The target is a peptidase C39 domain-containing protein from the Patescibacteria group. Its site is largely helical, with hydrophobic side chains lying among charged ones and loops contributing the rest.

Target sequence: MRSVSQKDNLGCGIACIAFILKRDYLEISSVLGRFKANNEGFNCKELSEILYKFGFVYSYKYLRPHLKRGIYKNGVIVFVKRSKKYPSGHYLVRWNNLWMDPWINFLQNKKISEAKSCFRRRLPGMPIYGIFPSTERLV

Starting binder, a 117-residue nanobody: EVQLVESGGGLVQPGGSLTLSCAASGFTLSRFVNAWYRQAPGKKRELVAFITAGGSTGYMDSVKGRFTISRDNAKNSVYLQMNSLRAEDTAVYYCAAWRARSRDSSWGQGTLVTVSS

The predicted pose of the binder on its target:
């Protein structure tokens, strides 16, 4: 799987969707809303509803301590808590024992046109929400 | 074997309408996300509209309210109704079906739409 770089300031959730769908960011964002991805962002409920439309059954949960052990499975999206380092929070996707980060160079470079994606070993902050794939799939 | 064939492109005046058709053979179109893409000269191919297996639709902002994607499962075909056409809609339009769990898509050959006075 190739990592997906976000192309809008608040588009990390869309980049996670594009990664799961195996599509390019601009391809997906053109029909989900570039304005929203740049100005508002997407919450966990919205992301799970989008995945459901594409036939991927997901649910979202606040990460109580017992649920944090479950985030290390392929396809889980996590929301990293808002902080000084990440004023709007951040979304990442678990894949093959790594985290797909849509803007891995954010702390070094806040210019969206220079955003780069990569796979990283550790989350860049505290995960507070998880969006979990169901073990039961829509056919 | 697996084929998508577009038709319905042509020359049309600004404000006019066209219906693009895409017939699939060798597979059941409704089991996949069906999409229309377009590529204008010197520009990157862009997703215009999609319809999911469950029938949910989506559109790029610049065509919303003017274009309608639909599917006829009995004819194994997907359509793009284009109304209020503008010069910036001029492009080669491609039908695609997204192959599950792959970057690959099944693609048609394209049909040219020219919007010019």
């Amino acid at each position: 799987m190739r990592s997906v770089s976000q192309k809008d300031n608040l588009g990390c959730g869309i980049a996670c969707i594009a990664f799961i769908l195996k599509r390019d960011y601009l391809e997906i964002s053109s029909v989900l809303g570039r304005f929203k991805a740049n100005n508002e962002g997407f919450n966990c409920k919205e992301l799970s509803e989008i995945l459901y439309k594409f036939g991927f059954v997901y649910s979202y949960k606040y990460l109580r301590p017992h649920l944090k052990r479950g985030i290390y499975k392929n396809g889980v999206i996590v929301f990293v808590k808002r902080s000084k380092k990440y004023p709007s929070g951040h979304y990442l996707v678990r894949w093959n024992n790594l985290w797909m980060d849509p803007w891995i160079n954010f702390l070094q470079n806040k210019k969206i046109s220079e955003a780069k994606s990569c796979f990283r070993r550790r989350l860049p902050g505290m995960p507070i929400y998880g969006i979990f794939p169901s073990t039961e799939r829509l056919v | 074997e697996v084929q998508l064939v577009e038709s319905g492109g042509g020359l049309v005046q600004p404000g006019g309408s066209l219906t693009l058709s895409c017939a699939a053979s060798g597979f059941t179109l409704s089991r996949f996300v069906n999409a229309w893409y377009r590529q204008a000269p010197g520009k990157k191919r862009e997703l215009v509209a999609f319809i999911t297996a469950g029938g949910s639709t989506g559109y790029m902002d610049s065509v919303k309210g003017r274009f309608t994607i639909s599917r006829d499962n009995a004819k194994n075909s997907v359509y793009l109704q284009m109304n209020s056409l503008r010069a910036e809609d001029t492009a080669v339009y491609y039908c695609a079906a997204w192959r599950a769990r792959s970057r690959d898509s099944s693609w048609g050959q394209g049909t040219l739409v020219t919007v010019s006075s």

Every structure and every effect on binding here is computed, not measured. Residues are numbered sequentially along each chain, without an antibody scheme. Each candidate is made from, and compared with, the parent sequence, meaning the best design so far.

At the start, the binder's framework meets target Glu27, Ser30 and Val31. Its CDR2 loop lies against target Lys53 and Phe54, while its CDR3 loop reaches target Lys22, Arg23 and Asp24.

## S105W

What does a bulky tryptophan do in CDR3, through the swap S105W? Predicted affinity decreases. Binder Ser105 hydrogen-bonds to target Arg23, and the large ring probably cannot reproduce that bond. The candidate has no reliable placement on the target, so its contacts are unknown.

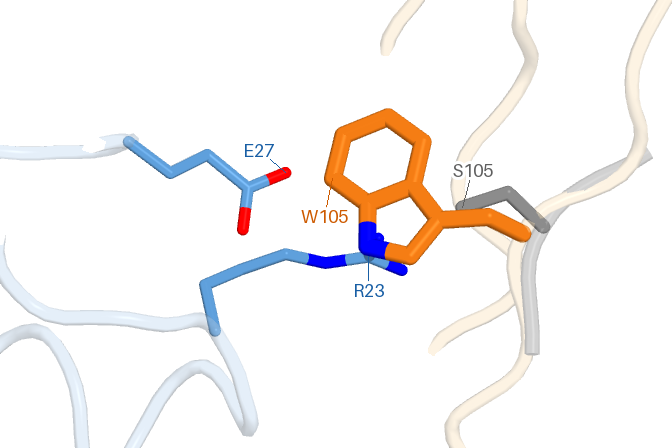
S105W is overlaid on the parent's pose, with the old side chain in gray, the new one in orange, and target Arg23 and Glu27 in blue. In every panel, a dashed line is a polar contact in that particular model; the discussion ignores those that don't recur across predictions.

## S102Y

How does another CDR3 serine respond to an aromatic swap, S102Y? This candidate is predicted to bind more weakly. Binder Ser102 only grazes target Lys22 and Arg23, and the new pose is uncertain, so the contacts leave the loss unexplained.

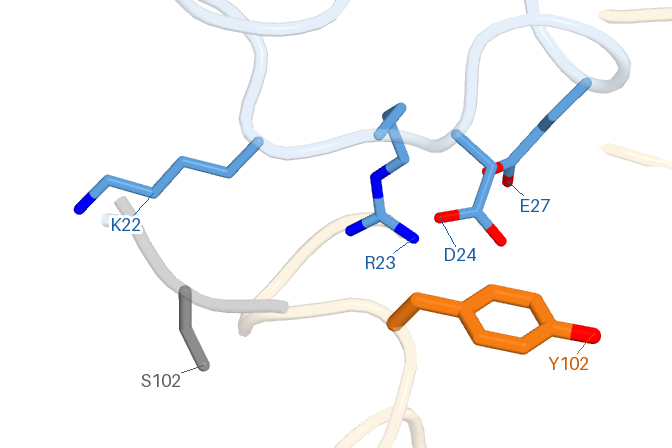
S102Y is overlaid on the parent's pose beside target Lys22, Arg23, Asp24 and Glu27.

## S56G, R103K and S105K

What if S56G in CDR2 accompanies R103K and S105K in CDR3? Predicted affinity decreases sharply. In the parent sequence, Ser56 rests against target Lys53, Arg103 forms a salt bridge with target Asp24, and Ser105 bonds to target Arg23. No dependable pose emerges afterward. Binder Lys105 might repel that arginine, but its effect cannot be separated from the others.

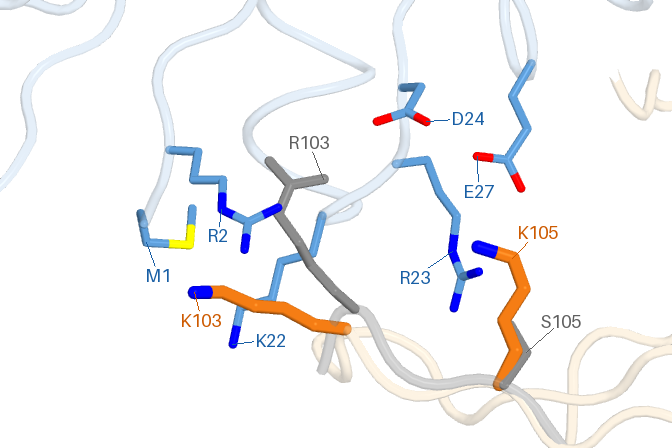
R103K and S105K are overlaid on the parent's pose near target Arg2, Lys22, Arg23 and Asp24.

## G54I

Does it matter if a CDR2 glycine gains a side chain, as in G54I? Yes, the candidate is predicted to bind much more tightly and becomes the parent sequence. Binder Gly54 makes no consistent contact, whereas Ile54 nestles against target Tyr52, Lys53 and Val139. The gain plausibly comes from burying nonpolar surface, which even lysine offers along its hydrocarbon stem.

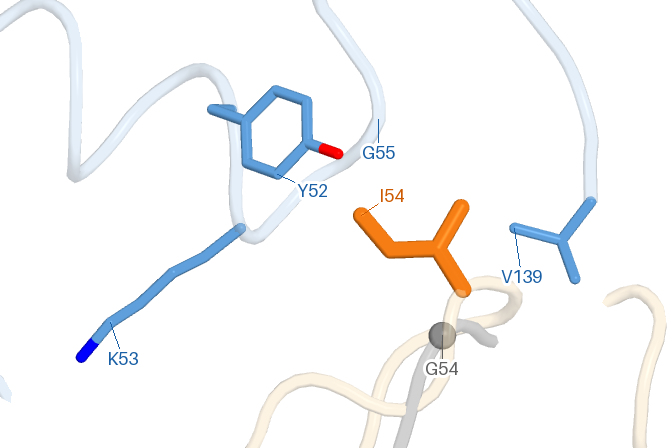
G54I appears with target Tyr52, Lys53, Gly55 and Val139.

## V33W and R103Y

What comes of adding aromatic rings with V33W in CDR1 and R103Y in CDR3? The pair is predicted to destabilize the complex greatly. Binder Val33 only brushes target Phe54, and binder Arg103 now just skims target Lys22 and Arg23. The candidate cannot be placed with confidence, leaving the cause open. Light contact need not mean there is room for a ring.

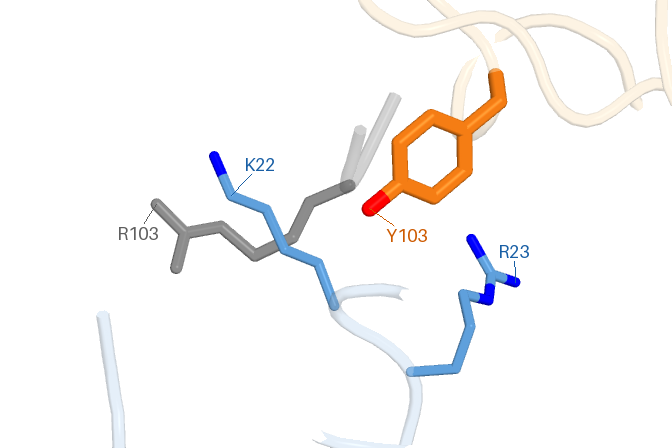
R103Y is overlaid on the parent's pose beside target Lys22 and Arg23.

## T52Q, R101M and S102Q

How does the binder fare with T52Q in CDR2 plus R101M and S102Q in CDR3? It is predicted to bind far more weakly. Binder Thr52 hydrogen-bonds to the backbone of target Lys53, binder Arg101 shares a backbone hydrogen bond with target Leu21, and binder Ser102 is peripheral. A longer side chain at 52 may spoil a close fit, though combined swaps and an unresolved pose make that tentative.

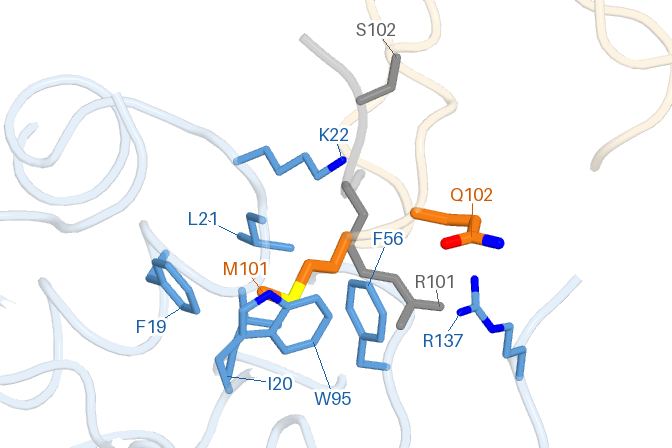
R101M and S102Q are shown near target Leu21, Lys22, Phe56 and Trp95.

## S56K, S102L and R103S

Where does S56K in CDR2 lead when joined by S102L and R103S in CDR3? Predicted affinity decreases steeply. Binder Ser102 and Arg103 make only glancing contacts, while binder Ser56 lies against target Lys53. Putting a lysine there could bring like charges together, but there is no trustworthy pose to check this against, and the other swaps may contribute.

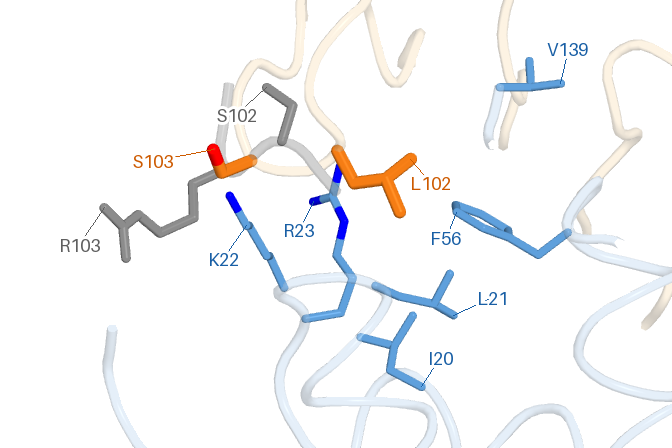
S102L and R103S appear near target Leu21, Lys22 and Arg23.

## I54V

Is one carbon fewer in CDR2, through I54V, enough to notice? It is, and predicted affinity decreases. Binder Ile54 sits snugly against target Tyr52, Lys53 and Val139, while Val54 only just reaches target Tyr52, Lys53 and Leu138. In this parent sequence, the shorter side chain seems to cover the patch less well.

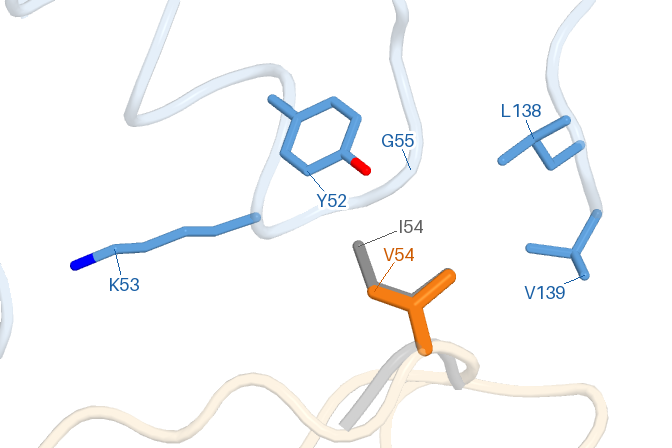
I54V is shown with target Tyr52, Lys53, Leu138 and Val139.

## T52P and S105D

What happens with T52P in CDR2 and S105D in CDR3? Together they are predicted to destabilize the complex severely. Binder Asp105 turns the hydrogen bond with target Arg23 into a salt bridge, but binder Pro52, lacking a hydroxyl, loses the bond to the backbone of target Lys53 and also leaves target Phe54. Binder Ile54 and Ser56 lose contact with that lysine, although binder Phe50 gains it. The CDR2 disruption probably outweighs any benefit from the charge pair.

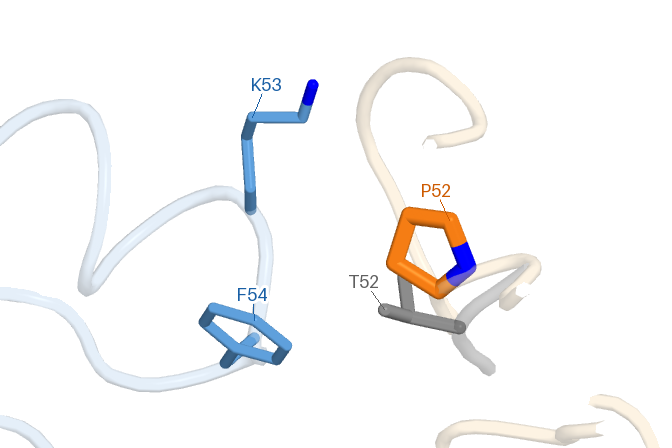
T52P is drawn beside target Lys53 and Phe54.

## I54W and Y59V

How does CDR2 take the pairing of I54W and Y59V? The candidate is predicted to bind more weakly. The pose shifts, with binder Trp54 meeting target Val31, Lys53 and Phe54 and leaving target Tyr52 and Val139. Binder Val59 loses tyrosine's faint contacts, and binder Leu47 parts from target Ser30 and Val31. Tryptophan's bulk may force the shift, though neither swap is tested alone.

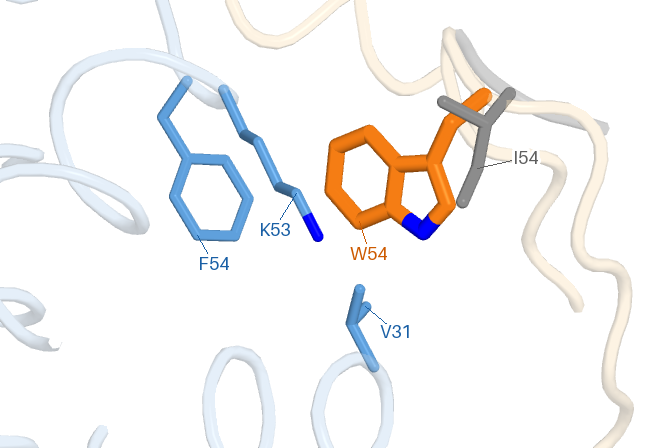
I54W appears with target Val31, Lys53 and Phe54, with the old binder overlaid on the new pose.

## R101F

What follows from trading charge for a ring in CDR3 with R101F? Predicted affinity decreases greatly. Both side chains touch target Phe56, but the backbone-to-backbone hydrogen bond with target Leu21 gives way to a bond with target Lys22. The rigid ring may pull the loop out of its preferred alignment.

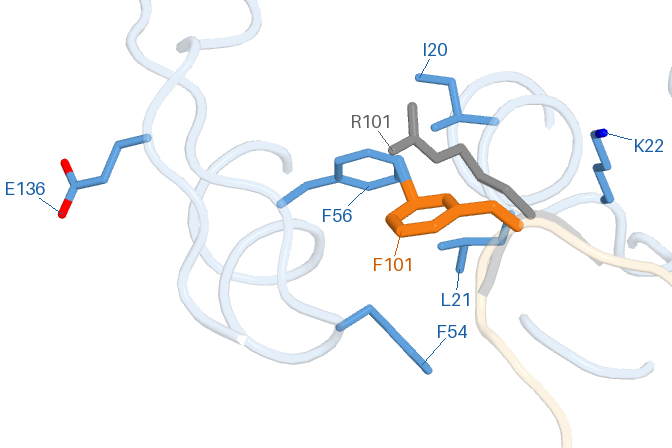
R101F is shown near target Leu21, Lys22, Phe54 and Phe56.

## A100P and R101M

And if CDR3 takes A100P together with R101M? Predicted affinity increases, and both swaps join Ile54 in the parent sequence. Binder Pro100 keeps alanine's contact with target Phe56 and adds target Leu21. Binder Met101 preserves the backbone bond to that leucine while touching target Phe56 and Trp95, though binder Ile54 slips away from target Val139. Proline may steady the loop while flexible methionine adapts to the nonpolar surface, but their shares are unknown.

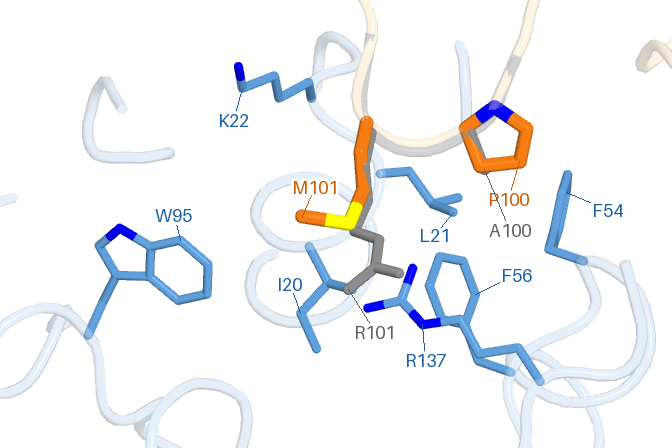
A100P and R101M appear with target Leu21, Phe56 and Trp95.

## F50I, I54V and S56W

What is the net effect of redistributing CDR2's bulk through F50I, I54V and S56W? The swaps are predicted to stabilize the complex, and all are carried forward. Binder Ile50 retains the contacts with target Val31 and Phe54, while binder Val54 keeps target Lys53 and Leu138 but loses Tyr52. Binder Trp56 extends beyond serine's partner, target Lys53, to target Val31 and Leu32. That wider hydrophobic coverage may offset the losses, which include binder Leu47's backbone bond to target Ser30.

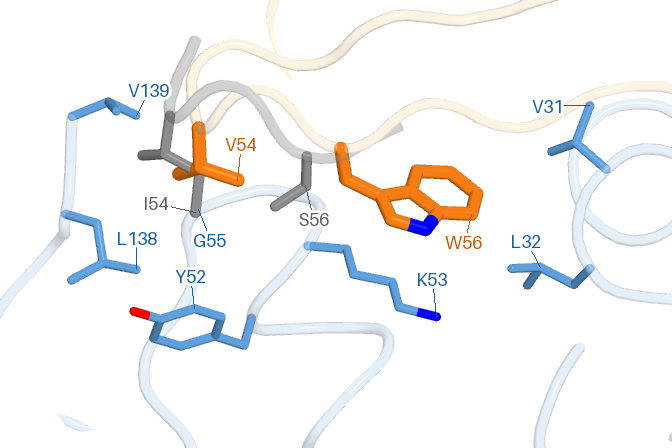
I54V and S56W are drawn with target Val31, Leu32, Tyr52, Lys53 and Leu138.

## V54I

In this setting, what does restoring isoleucine with V54I do? Predicted affinity is essentially unchanged, so the parent sequence keeps valine. Binder Ile54 adds target Tyr52 and Val139 to the existing contacts with target Lys53 and Leu138. Isoleucine's earlier advantage thus depends on context, perhaps because binder Trp56 now helps hold CDR2 in place.

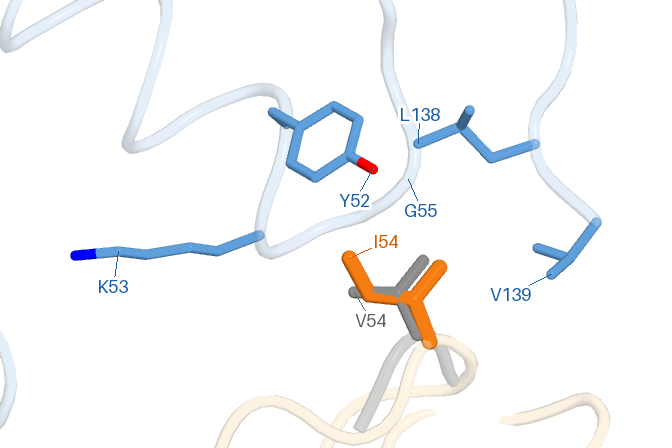
V54I is shown beside target Tyr52, Lys53, Leu138 and Val139.

## V54I, W56A and M101G

Suppose V54I comes with W56A in CDR2 and M101G in CDR3: what then? The candidate is predicted to bind more weakly. Binder Ile54 touches target Tyr52 and Lys53, but binder Ala56 cannot reach target Val31 or Leu32. Binder Gly101 keeps the backbone bond to target Leu21 and loses target Phe56. Reduced nonpolar contact at either shortened side chain could account for the decline.

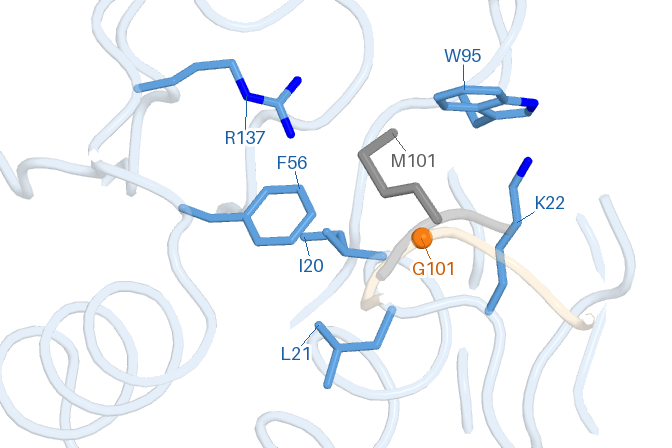
M101G appears near target Leu21, Phe56 and Trp95.

## I50F, Y59W and P100L

How do larger side chains fare, with I50F and Y59W in CDR2 and P100L in CDR3? Predicted affinity decreases sharply. Binder Phe50 touches the same residues as isoleucine, and binder Trp59 finds no lasting partner. Binder Leu100 keeps target Phe56 but loses target Leu21, whose backbone bond with binder Met101 also disappears. This fits a role for proline in shaping CDR3, without isolating it.

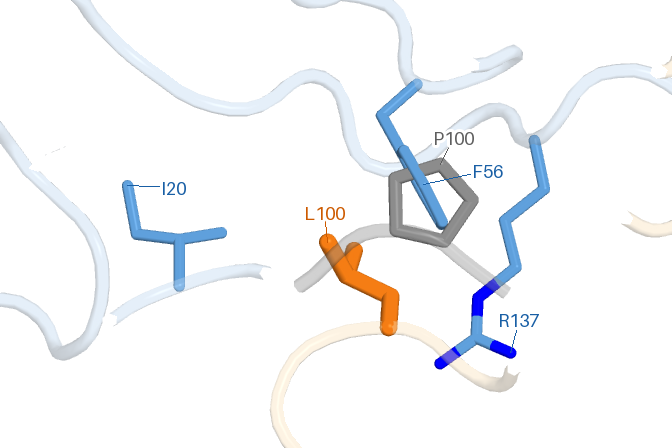
P100L is shown with target Ile20, Phe56 and Arg137, with the old binder overlaid on the new pose.

## W56D

What does a negative charge bring to CDR2 through W56D? The swap is predicted to destabilize the complex greatly. Binder Trp56 covers target Val31, Leu32 and Lys53, whereas the aspartate candidate has no convincing placement. Although aspartate could in principle pair with the lysine, a short, charged group probably suits this largely nonpolar patch poorly.

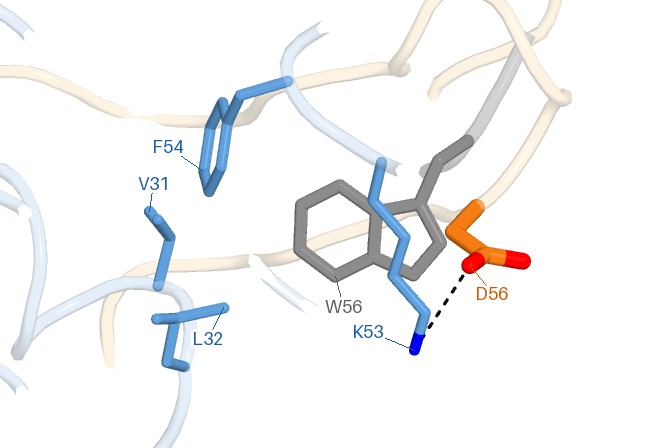
W56D is drawn with target Val31, Leu32, Lys53 and Phe54.

## What the predictions favor

The best design is the candidate made by F50I, I54V and S56W. Relative to the start it carries F50I, G54V, S56W, A100P and R101M, and it is predicted to bind much more tightly, with a confidently modelled interface.

Final sequence: EVQLVESGGGLVQPGGSLTLSCAASGFTLSRFVNAWYRQAPGKKRELVAIITAVGWTGYMDSVKGRFTISRDNAKNSVYLQMNSLRAEDTAVYYCAAWRPMSRDSSWGQGTLVTVSS

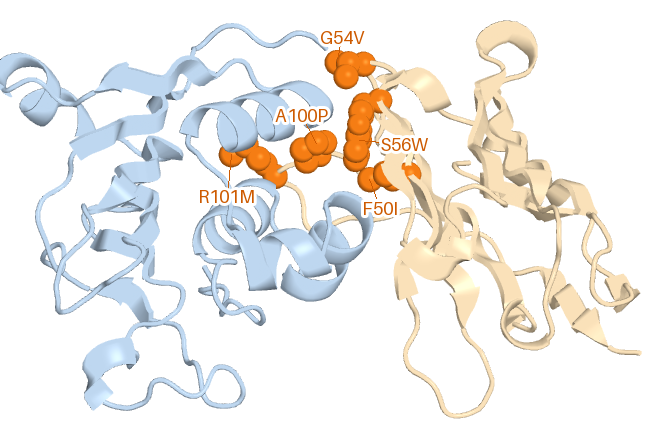
The final complex shows the target in pale blue and the binder in pale orange, with side chains that differ from the start as orange spheres.

In CDR2, the predictions favor hydrophobic coverage around target Val31, Leu32, Lys53 and Phe54. The binder supplies it with Ile50, Trp56 and a branched aliphatic residue at 54, where isoleucine serves in both settings tested and valine matches it alongside Ile50 and Trp56. Binder Thr52 adds a hydrogen bond to the target backbone.

In CDR3, they favor the Pro100 and Met101 pair against target Leu21 and Phe56, with the backbone bond intact, and small, polar Ser105 beside target Arg23. Binder Tyr37, Leu47 and Trp98 also carry the modelled interface, though no swap tests them.

The predictions argue against glycine at binder position 54, aspartate at 56, and the aromatic swaps tried at 101, 102 and 105. Replacing binder Thr52 or Arg103 also fares poorly, although only combinations test this. Overall, they favor added nonpolar contact that leaves the hydrogen bonds to the backbones of target Leu21 and Lys53 in place.